# Nanobody design against the addiction module toxin RelE

Target, RelE: MQVIFDDRGCKSFFKKYNRQKKIIKDLIEKAIVKEVTTGMTKIKLASRKRIKGQKIYEFRLNLGTIGSARIAFSVFKDQATIYFISKDIEKASFSKAFEKILR

Starting nanobody, numbered sequentially rather than by an antibody scheme: QVQLVETGGGLVQPGGSLKLSCAASGSVSGITFMGWYRQAPGKQRELVATMTSTGSIFSEDSVKGRFTISRDNAKNTVYLQMNSLKPEDTAVYYCNAVPTERGVPAYWGQGTQVTVSS

In silico complex, binder last:
């Protein structure tokens, strides 16, 4: 699966965690492949808005030594686009920050 | 509806090999991923390997180099060649097939037992 990071929502996170970008990308790919192959029944919508007609999902994941984070993403065929990534693991504040980026 | 029929499980000695097959039938035209999960007793089900209809592969690190996933799109069949089997590979192996359409649940086989024991 290809994992692509959208600069608007991801650039500042990777400015802080640049040294770990390869590991983070690998962990995100593993988590998304697992969710996609189980039918994405355990994840929630990140927003009521769609991007390019696609629903945007969010979930919390463990990024190893960095700890937990949340991502907002979509999947189309075998490509995942990460629209937002944040260490703010509280869903309400994560969703509010994501909605601000979409504006 | 899609039905998944798994074959090829069994008992093997450590270092042995098995080839699992999973044939999909029914309304198969909208399947994006086909692959294998496994579940050992007392453990959570884990992804082993999966493959898209375009040939993209994802495999769990613990099986890379030992297990090879392949797909015959004309037969709607996915295979798992398992080499250098270890006792840790003992599990029920489940085939799954994931629709392209969002909101449609993945299809699952009933599972086939693989036991690696001397």
């Amino acid at each position: 699966m290809q994992v692509i990071f959208d600069d608007r929502g991801c650039k500042s996170f990777f400015k802080k965690y640049n040294r770990q970008k390869k590991i983070i990308k690998d962990l995100i790919e593993k988590a998304i492949v697992k969710e996609v192959t189980t039918g994405m029944t355990k994840i929630k919508l990140a927003s009521r808005k769609r991007i390019k007609g696609q629903k945007i999902y969010e979930f919390r994941l463990n990024l190893g030594t960095i700890g937990s984070a949340r991502i907002a993403f979509s999947v189309f065929k075998d490509q995942a686009t990460i629209y937002f990534i944040s260490k703010d693991i509280e869903k309400a504040s994560f969703s509010k920050a994501f909605e601000k980026i979409l504006r | 509806q899609v039905q998944l029929v798994e074959t090829g499980g069994g008992l093997v000695q450590p270092g042995g090999s098995l080839k699992l097959s999973c044939a999909a039938s029914g309304s198969v035209s909208g399947i994006t991923f086909m692959g294998w999960y496994r579940q050992a007793p007392g453990k959570q089900r884990e992804l082993v390997a999966t493959m898209t209809s375009t040939g993209s592969i994802f495999s769990e690190d613990s099986v890379k180099g030992r297990f090879t996933i392949s797909r015959d799109n004309a037969k709607n069949t996915v295979y798992l060649q398992m080499n250098s089997l270890k006792p840790e590979d003992t599990a029920v192996y489940y085939c799954n097939a994931v629709p392209t359409e969002r909101g449609v649940p993945a299809y699952w086989g009933q599972g086939t037992q693989v036991t690696v024991s001397s």

Every structure and binding outcome here comes from prediction, and none has been measured.

## Mutant 1: T32→D and F58→D

What happens with aspartates at the binder's T32 in CDR1 and F58 in CDR2? The starting design has no reliable pose, so neither residue has known partners.

Prediction: The modelled interface deteriorates. The mutant's placement is also uncertain, so contacts offer no explanation. The start remains the running best.

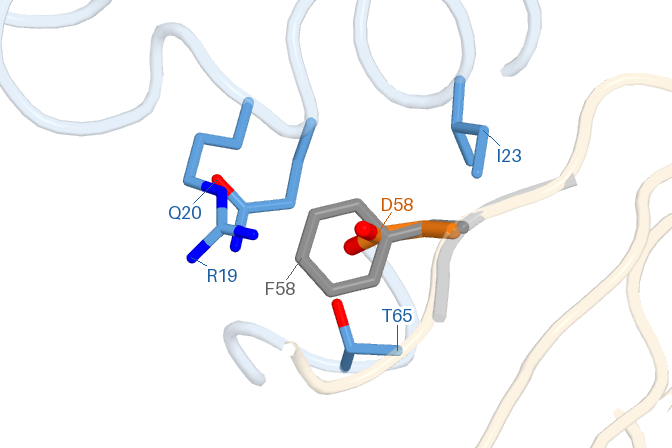
F58→D near target R19, Q20, I23 and T65, with the old binder laid onto the new pose; close-ups show old side chains gray, new ones orange and target residues blue. The close-ups each come from a single predicted structure, whose polar contacts are dashed; only those that persist from model to model count as bonds in the text.

## Mutant 2: T50→I, S56→D and R102→Y

How does the binder respond to a greasier position 50 and an acidic 56 in CDR2, plus an aromatic 102 in CDR3? None of the original residues has an established contact.

Prediction: Predicted affinity decreases, again without a trustworthy pose to interpret. All three are dropped.

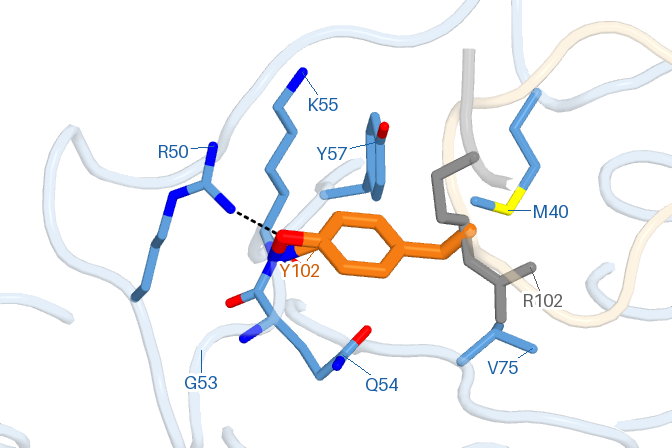
R102→Y with target residues including M40, R50, Q54 and Y57.

## Mutant 3: V98→I and A106→I

What does extra hydrophobic bulk do in CDR3, where the partners of V98 and A106 are still unknown?

Prediction: The pair is predicted to destabilize the complex. No clear binding mode emerges, and the start stands.

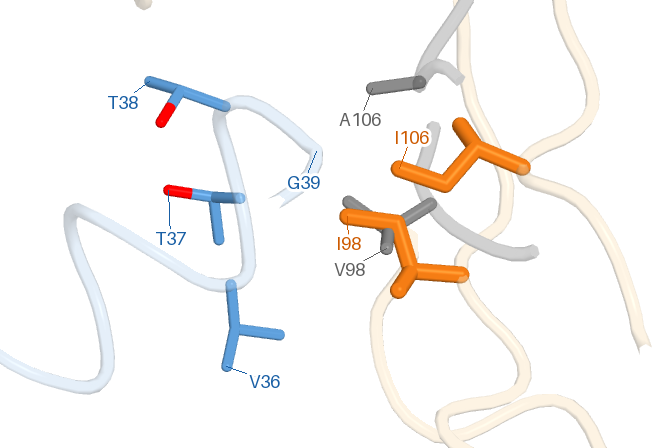
V98→I and A106→I with target V36, T37, T38 and G39.

## Mutant 4: T32→S and V98→L

What about trimming T32 in CDR1 while lengthening V98 in CDR3, neither yet placed against the target?

Prediction: The modelled interface deteriorates. The pose stays unresolved, leaving the cause open, and neither replacement is kept.

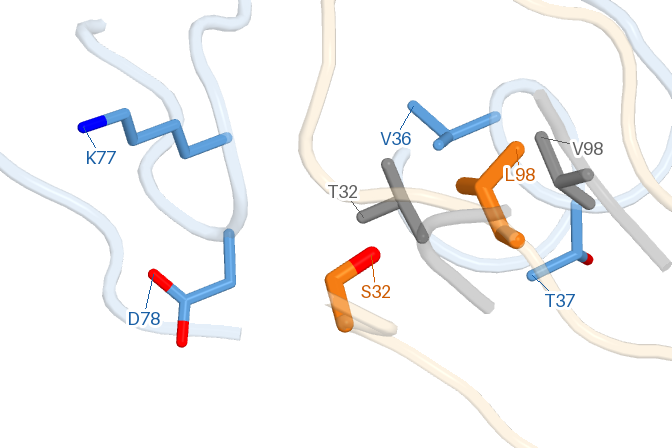
V98→L and T32→S with target V36, T37, K77 and D78.

## Mutant 5: F58→L and V98→A

How do smaller nonpolar side chains fare at CDR2's F58 and CDR3's V98, both so far without defined contacts?

Prediction: Predicted affinity increases sharply, and a well-defined pose appears. L58 rests against K30 and V33 on a target helix, while A98 meets T37 farther along it. Less bulk may let the binder sit close to that helix, though the credit cannot be divided. This mutant becomes the running best.

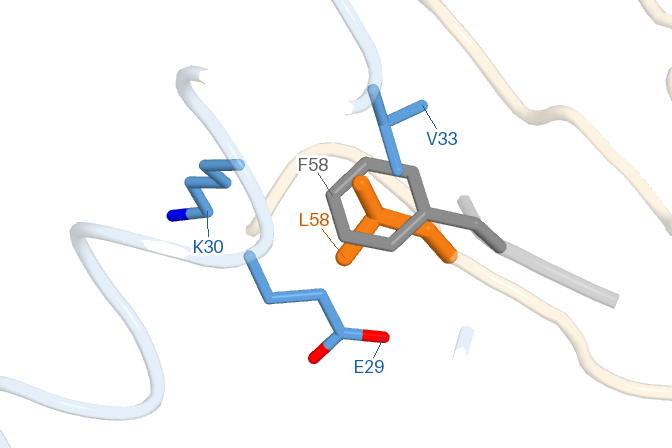
F58→L with target E29, K30 and V33.

## Mutant 6: F33→L and N96→T

What follows from shrinking F33 in CDR1 and exchanging N96 in CDR3 for threonine? The F33 ring lies against target M1, V33, V36 and T37, and N96 hydrogen-bonds to the T37 backbone.

Prediction: The modelled interface deteriorates badly, and the pose becomes unreliable. Leucine may cover too little of this largely nonpolar patch, or threonine may not reach the backbone. Both are discarded.

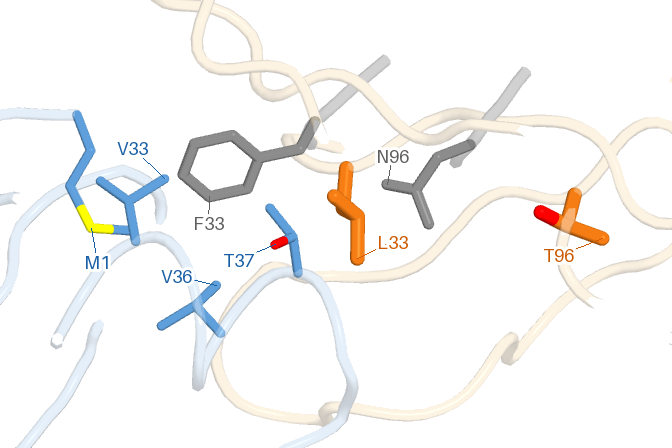
F33→L and N96→T with target M1, V33, V36 and T37.

## Mutant 7: T52→S and A98→N

What if CDR2's T52 loses a methyl while CDR3's A98 gains an amide? T52 touches and hydrogen-bonds to target D78, and A98 sits against T37.

Prediction: Predicted affinity decreases steeply. S52 preserves both interactions, N98 touches target V36 and T37, and binder T32 and T100 pick up K77 and V36 respectively. Added contacts do not explain the loss, although burying an amide without a partner could be costly. Mutant 5 remains the running best.

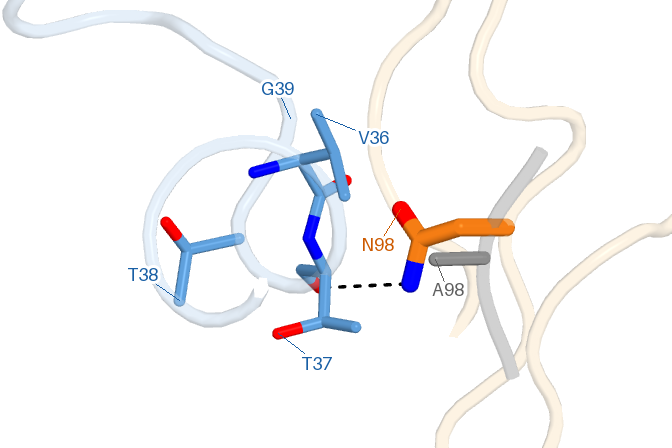
A98→N with target V36, T37, T38 and G39.

## Mutant 8: A98→L and T100→M

How do two longer hydrophobic residues affect CDR3? A98 contacts target T37, while T100 nestles against V75 and K77 and hydrogen-bonds to the K77 backbone.

Prediction: These replacements are predicted to destabilize the complex severely, leaving no dependable pose. Leucine may crowd the helix, and methionine lacks threonine's hydrogen-bonding hydroxyl. Neither is carried forward.

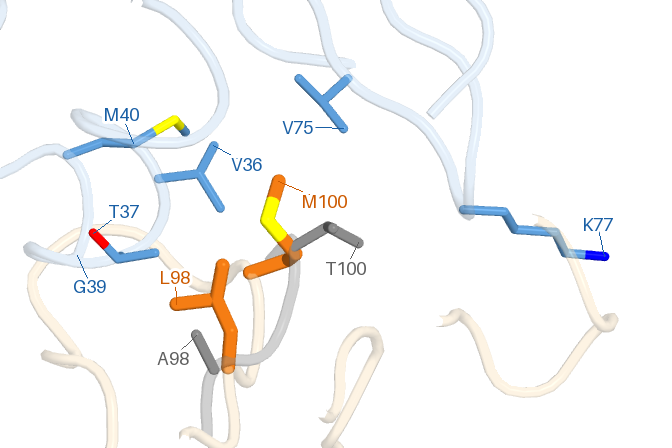
T100→M and A98→L with target V36, T37, G39, M40, V75 and K77.

## Mutant 9: L58→Y and T100→S

What comes of an aromatic ring in CDR2 and a smaller hydroxyl residue in CDR3? L58 currently touches target K30 and V33, and T100 engages V75 and K77.

Prediction: The modelled interface deteriorates. Y58 additionally reaches E29, but S100 gives up V75 and K77, hydrogen bond included, for V36. Binder S56 gains D78 while F33 loses V33. The lost grip near K77 plausibly contributes, and mutant 5 stays.

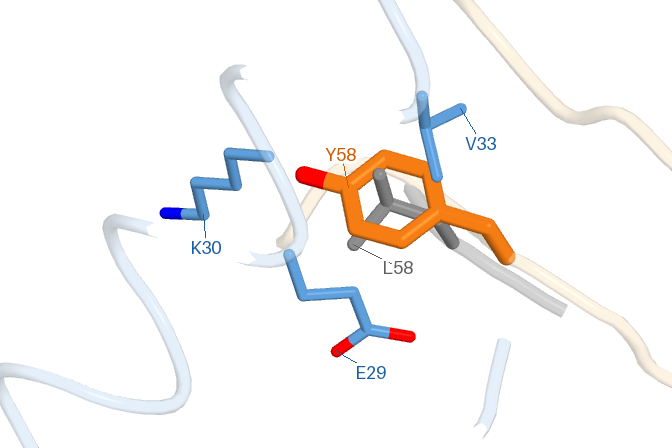
L58→Y with target E29, K30 and V33.

## Mutant 10: F33→L and S56→T

What happens when F33→L in CDR1 accompanies an extra methyl at CDR2's S56? F33 covers target M1, V33, V36 and T37, and S56 hydrogen-bonds to the M1 backbone.

Prediction: Predicted affinity decreases greatly, and the binder's position is no longer clear. Threonine retains a hydroxyl, so suspicion falls on the missing ring, though crowding at 56 is possible. The running best is unchanged.

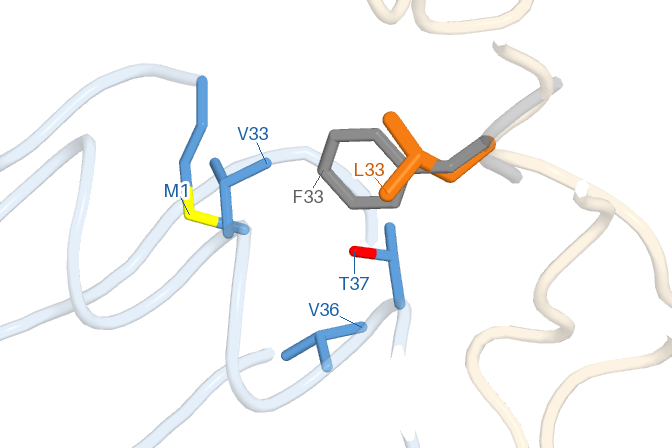
F33→L with target M1, V33, V36 and T37, the mutant laid onto the earlier design's pose.

## Mutant 11: T32→E and T52→N

How do an acid in CDR1 and an amide in CDR2 play out? T32 only grazes target K77, while T52 touches and hydrogen-bonds to D78.

Prediction: The modelled interface deteriorates markedly, with no convincing pose. Glutamate could pair with K77 in principle but may be repelled by D78, and asparagine may misplace the hydrogen bond. Both are set aside.

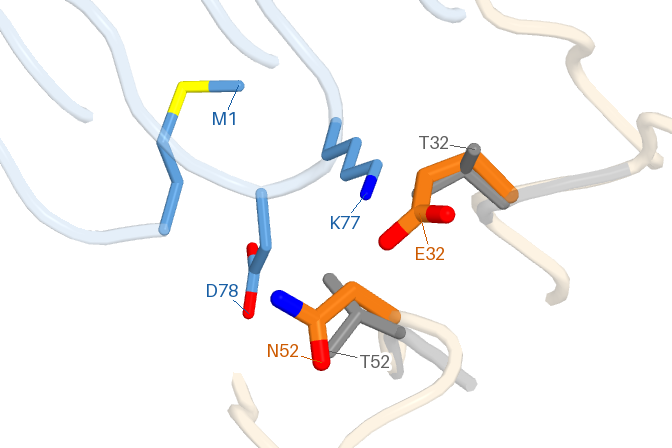
T52→N and T32→E with target M1, K77 and D78, the mutant laid onto the earlier design's pose.

## Mutant 12: T52→S and E101→I

What does T52→S in CDR2 do alongside removing a charge from CDR3? T52 hydrogen-bonds to target D78, and E101 just brushes M40.

Prediction: The pair is predicted to stabilize the complex. S52 keeps its bond, and I101 still only skims M40. Binder T32 now rests on K77 and D78, and F33 trades V33 for D78. The loops may settle better around D78, or shedding the acid may help. Since S52 also appears in mutant 7, N98 looks the likelier problem there. This is the new running best.

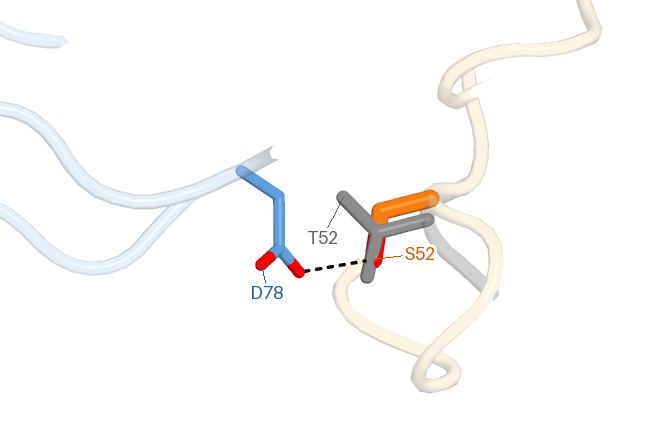
T52→S with target D78.

## Mutant 13: S52→T and L58→Y

What if CDR2 regains threonine at 52 and takes tyrosine at 58? S52 hydrogen-bonds to target D78, and L58 leans on K30 and V33.

Prediction: Predicted affinity decreases. T52 touches D78 without the hydrogen bond, Y58 adds E29, and binder F33 loses D78. The salt bridge to target K30 passes from binder D61 to E60. Threonine makes the D78 bond in mutant 5, so tyrosine may be shifting the loop. Mutant 12 is retained.

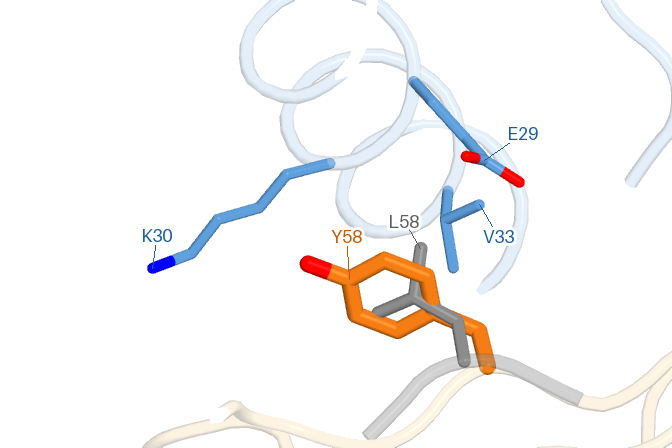
L58→Y with target E29, K30 and V33.

## Mutant 14: T32→N and F33→L

How does CDR1 respond to neighboring replacements? T32 contacts target K77 and D78, and F33 now spans M1, V36, T37 and D78.

Prediction: The modelled interface deteriorates drastically, and the pose is again uncertain. Every mutant carrying L33 shares this result, suggesting that the ring matters, although it is never replaced alone. Mutant 12 stays.

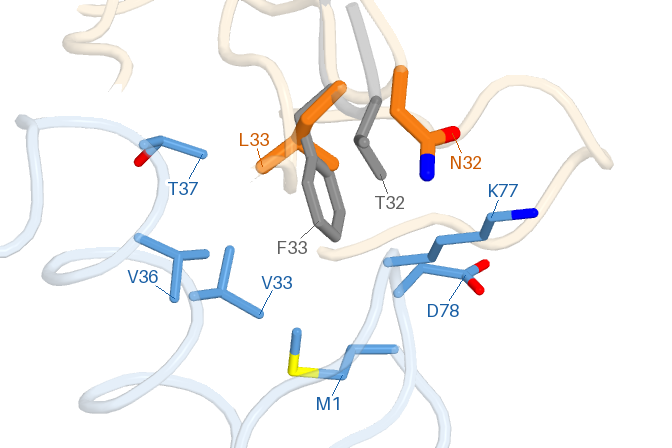
F33→L and T32→N with target M1, V33, V36, T37, K77 and D78, the mutant laid onto the earlier design's pose.

## Mutant 15: T54→S, P99→I and P105→I

What results from trimming CDR2's T54 and replacing two CDR3 prolines? T54 hydrogen-bonds to target D78, while neither proline makes a lasting contact.

Prediction: Predicted affinity increases. S54 maintains the bond, and neither isoleucine steadily touches RelE. Binder F33 swaps D78 for V33, Y37 and N96 settle against target T37, A98 leaves T37, and the D61 salt bridge to K30 disappears. Removing prolines may let CDR3 adjust its shape, but no single cause is isolated. This becomes the running best.

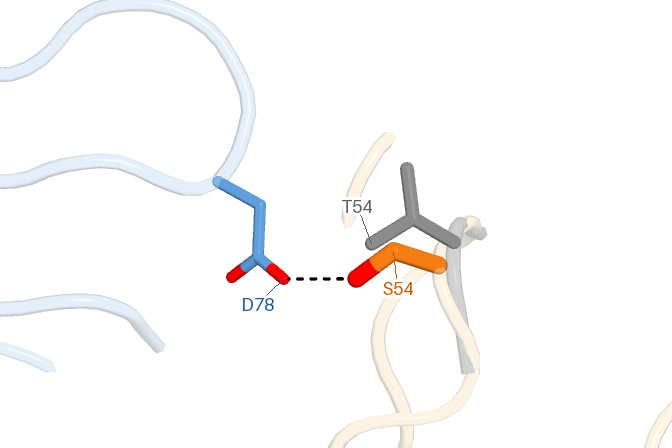
T54→S with target D78.

## Mutant 16: N96→Y and A98→S

What do a ring at 96 and a hydroxyl at 98 bring to CDR3? N96 touches target T37 and hydrogen-bonds to its backbone, while A98 rests on V36.

Prediction: The pair is predicted to destabilize the complex substantially. Y96 touches T37 without the bond, and S98 scarcely reaches V36. Binder F33 loses V33 and T37 while gaining D78, and Y37 loses target T38. Tyrosine's bulk may push the helix away. Neither replacement is kept.

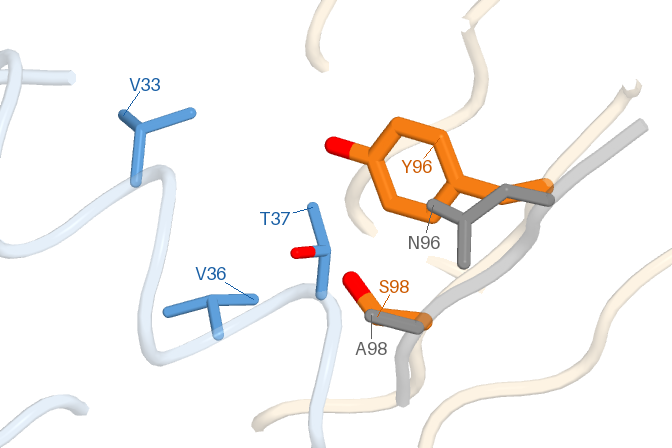
N96→Y and A98→S with target V33, V36 and T37.

## What RelE wants from a binder

Mutant 15 is the best design overall, with a confidently modelled interface and far higher predicted affinity than the start. It carries T52→S, T54→S, F58→L, V98→A, P99→I, E101→I and P105→I.

Final sequence: QVQLVETGGGLVQPGGSLKLSCAASGSVSGITFMGWYRQAPGKQRELVATMSSSGSILSEDSVKGRFTISRDNAKNTVYLQMNSLKPEDTAVYYCNAAITIRGVIAYWGQGTQVTVSS

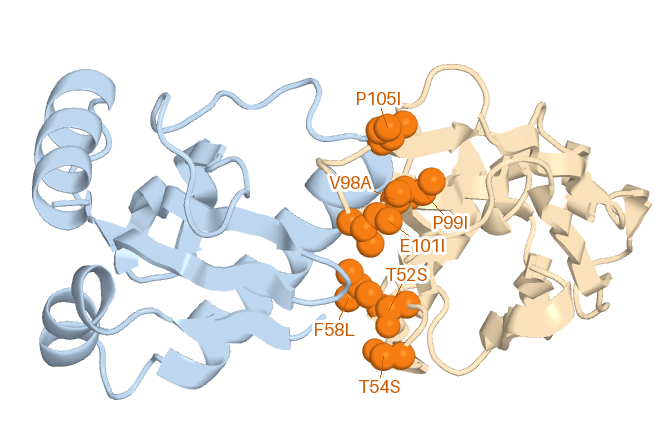
The final complex, with the target pale blue, the binder pale orange and side chains that differ from the start as orange spheres.

The predictions favor close nonpolar packing along the target helix from K30 to T38: an aromatic F33, a medium-sized L58 and a tiny A98. The binder's N96 adds an amide suited to bonding with the T37 backbone. Framework residues help too, with Y37 hydrogen-bonding to target T37, L47 and E60 engaging K34, and W108 resting on T38.

Beside the helix, the predictions favor small hydroxyl residues. Binder S52 and S54 bond to D78, S56 bonds to the M1 backbone, and T32 and T100 hold the region around K77. Nonpolar I101 touches target K77, and V104 covers V36, G39 and M40.

They disfavor leucine at binder position 33, tyrosine at 58, larger or polar residues at 98, acids at 32, and giving up N96 or T100. These replacements are all tested in combination, so each warning is an inference.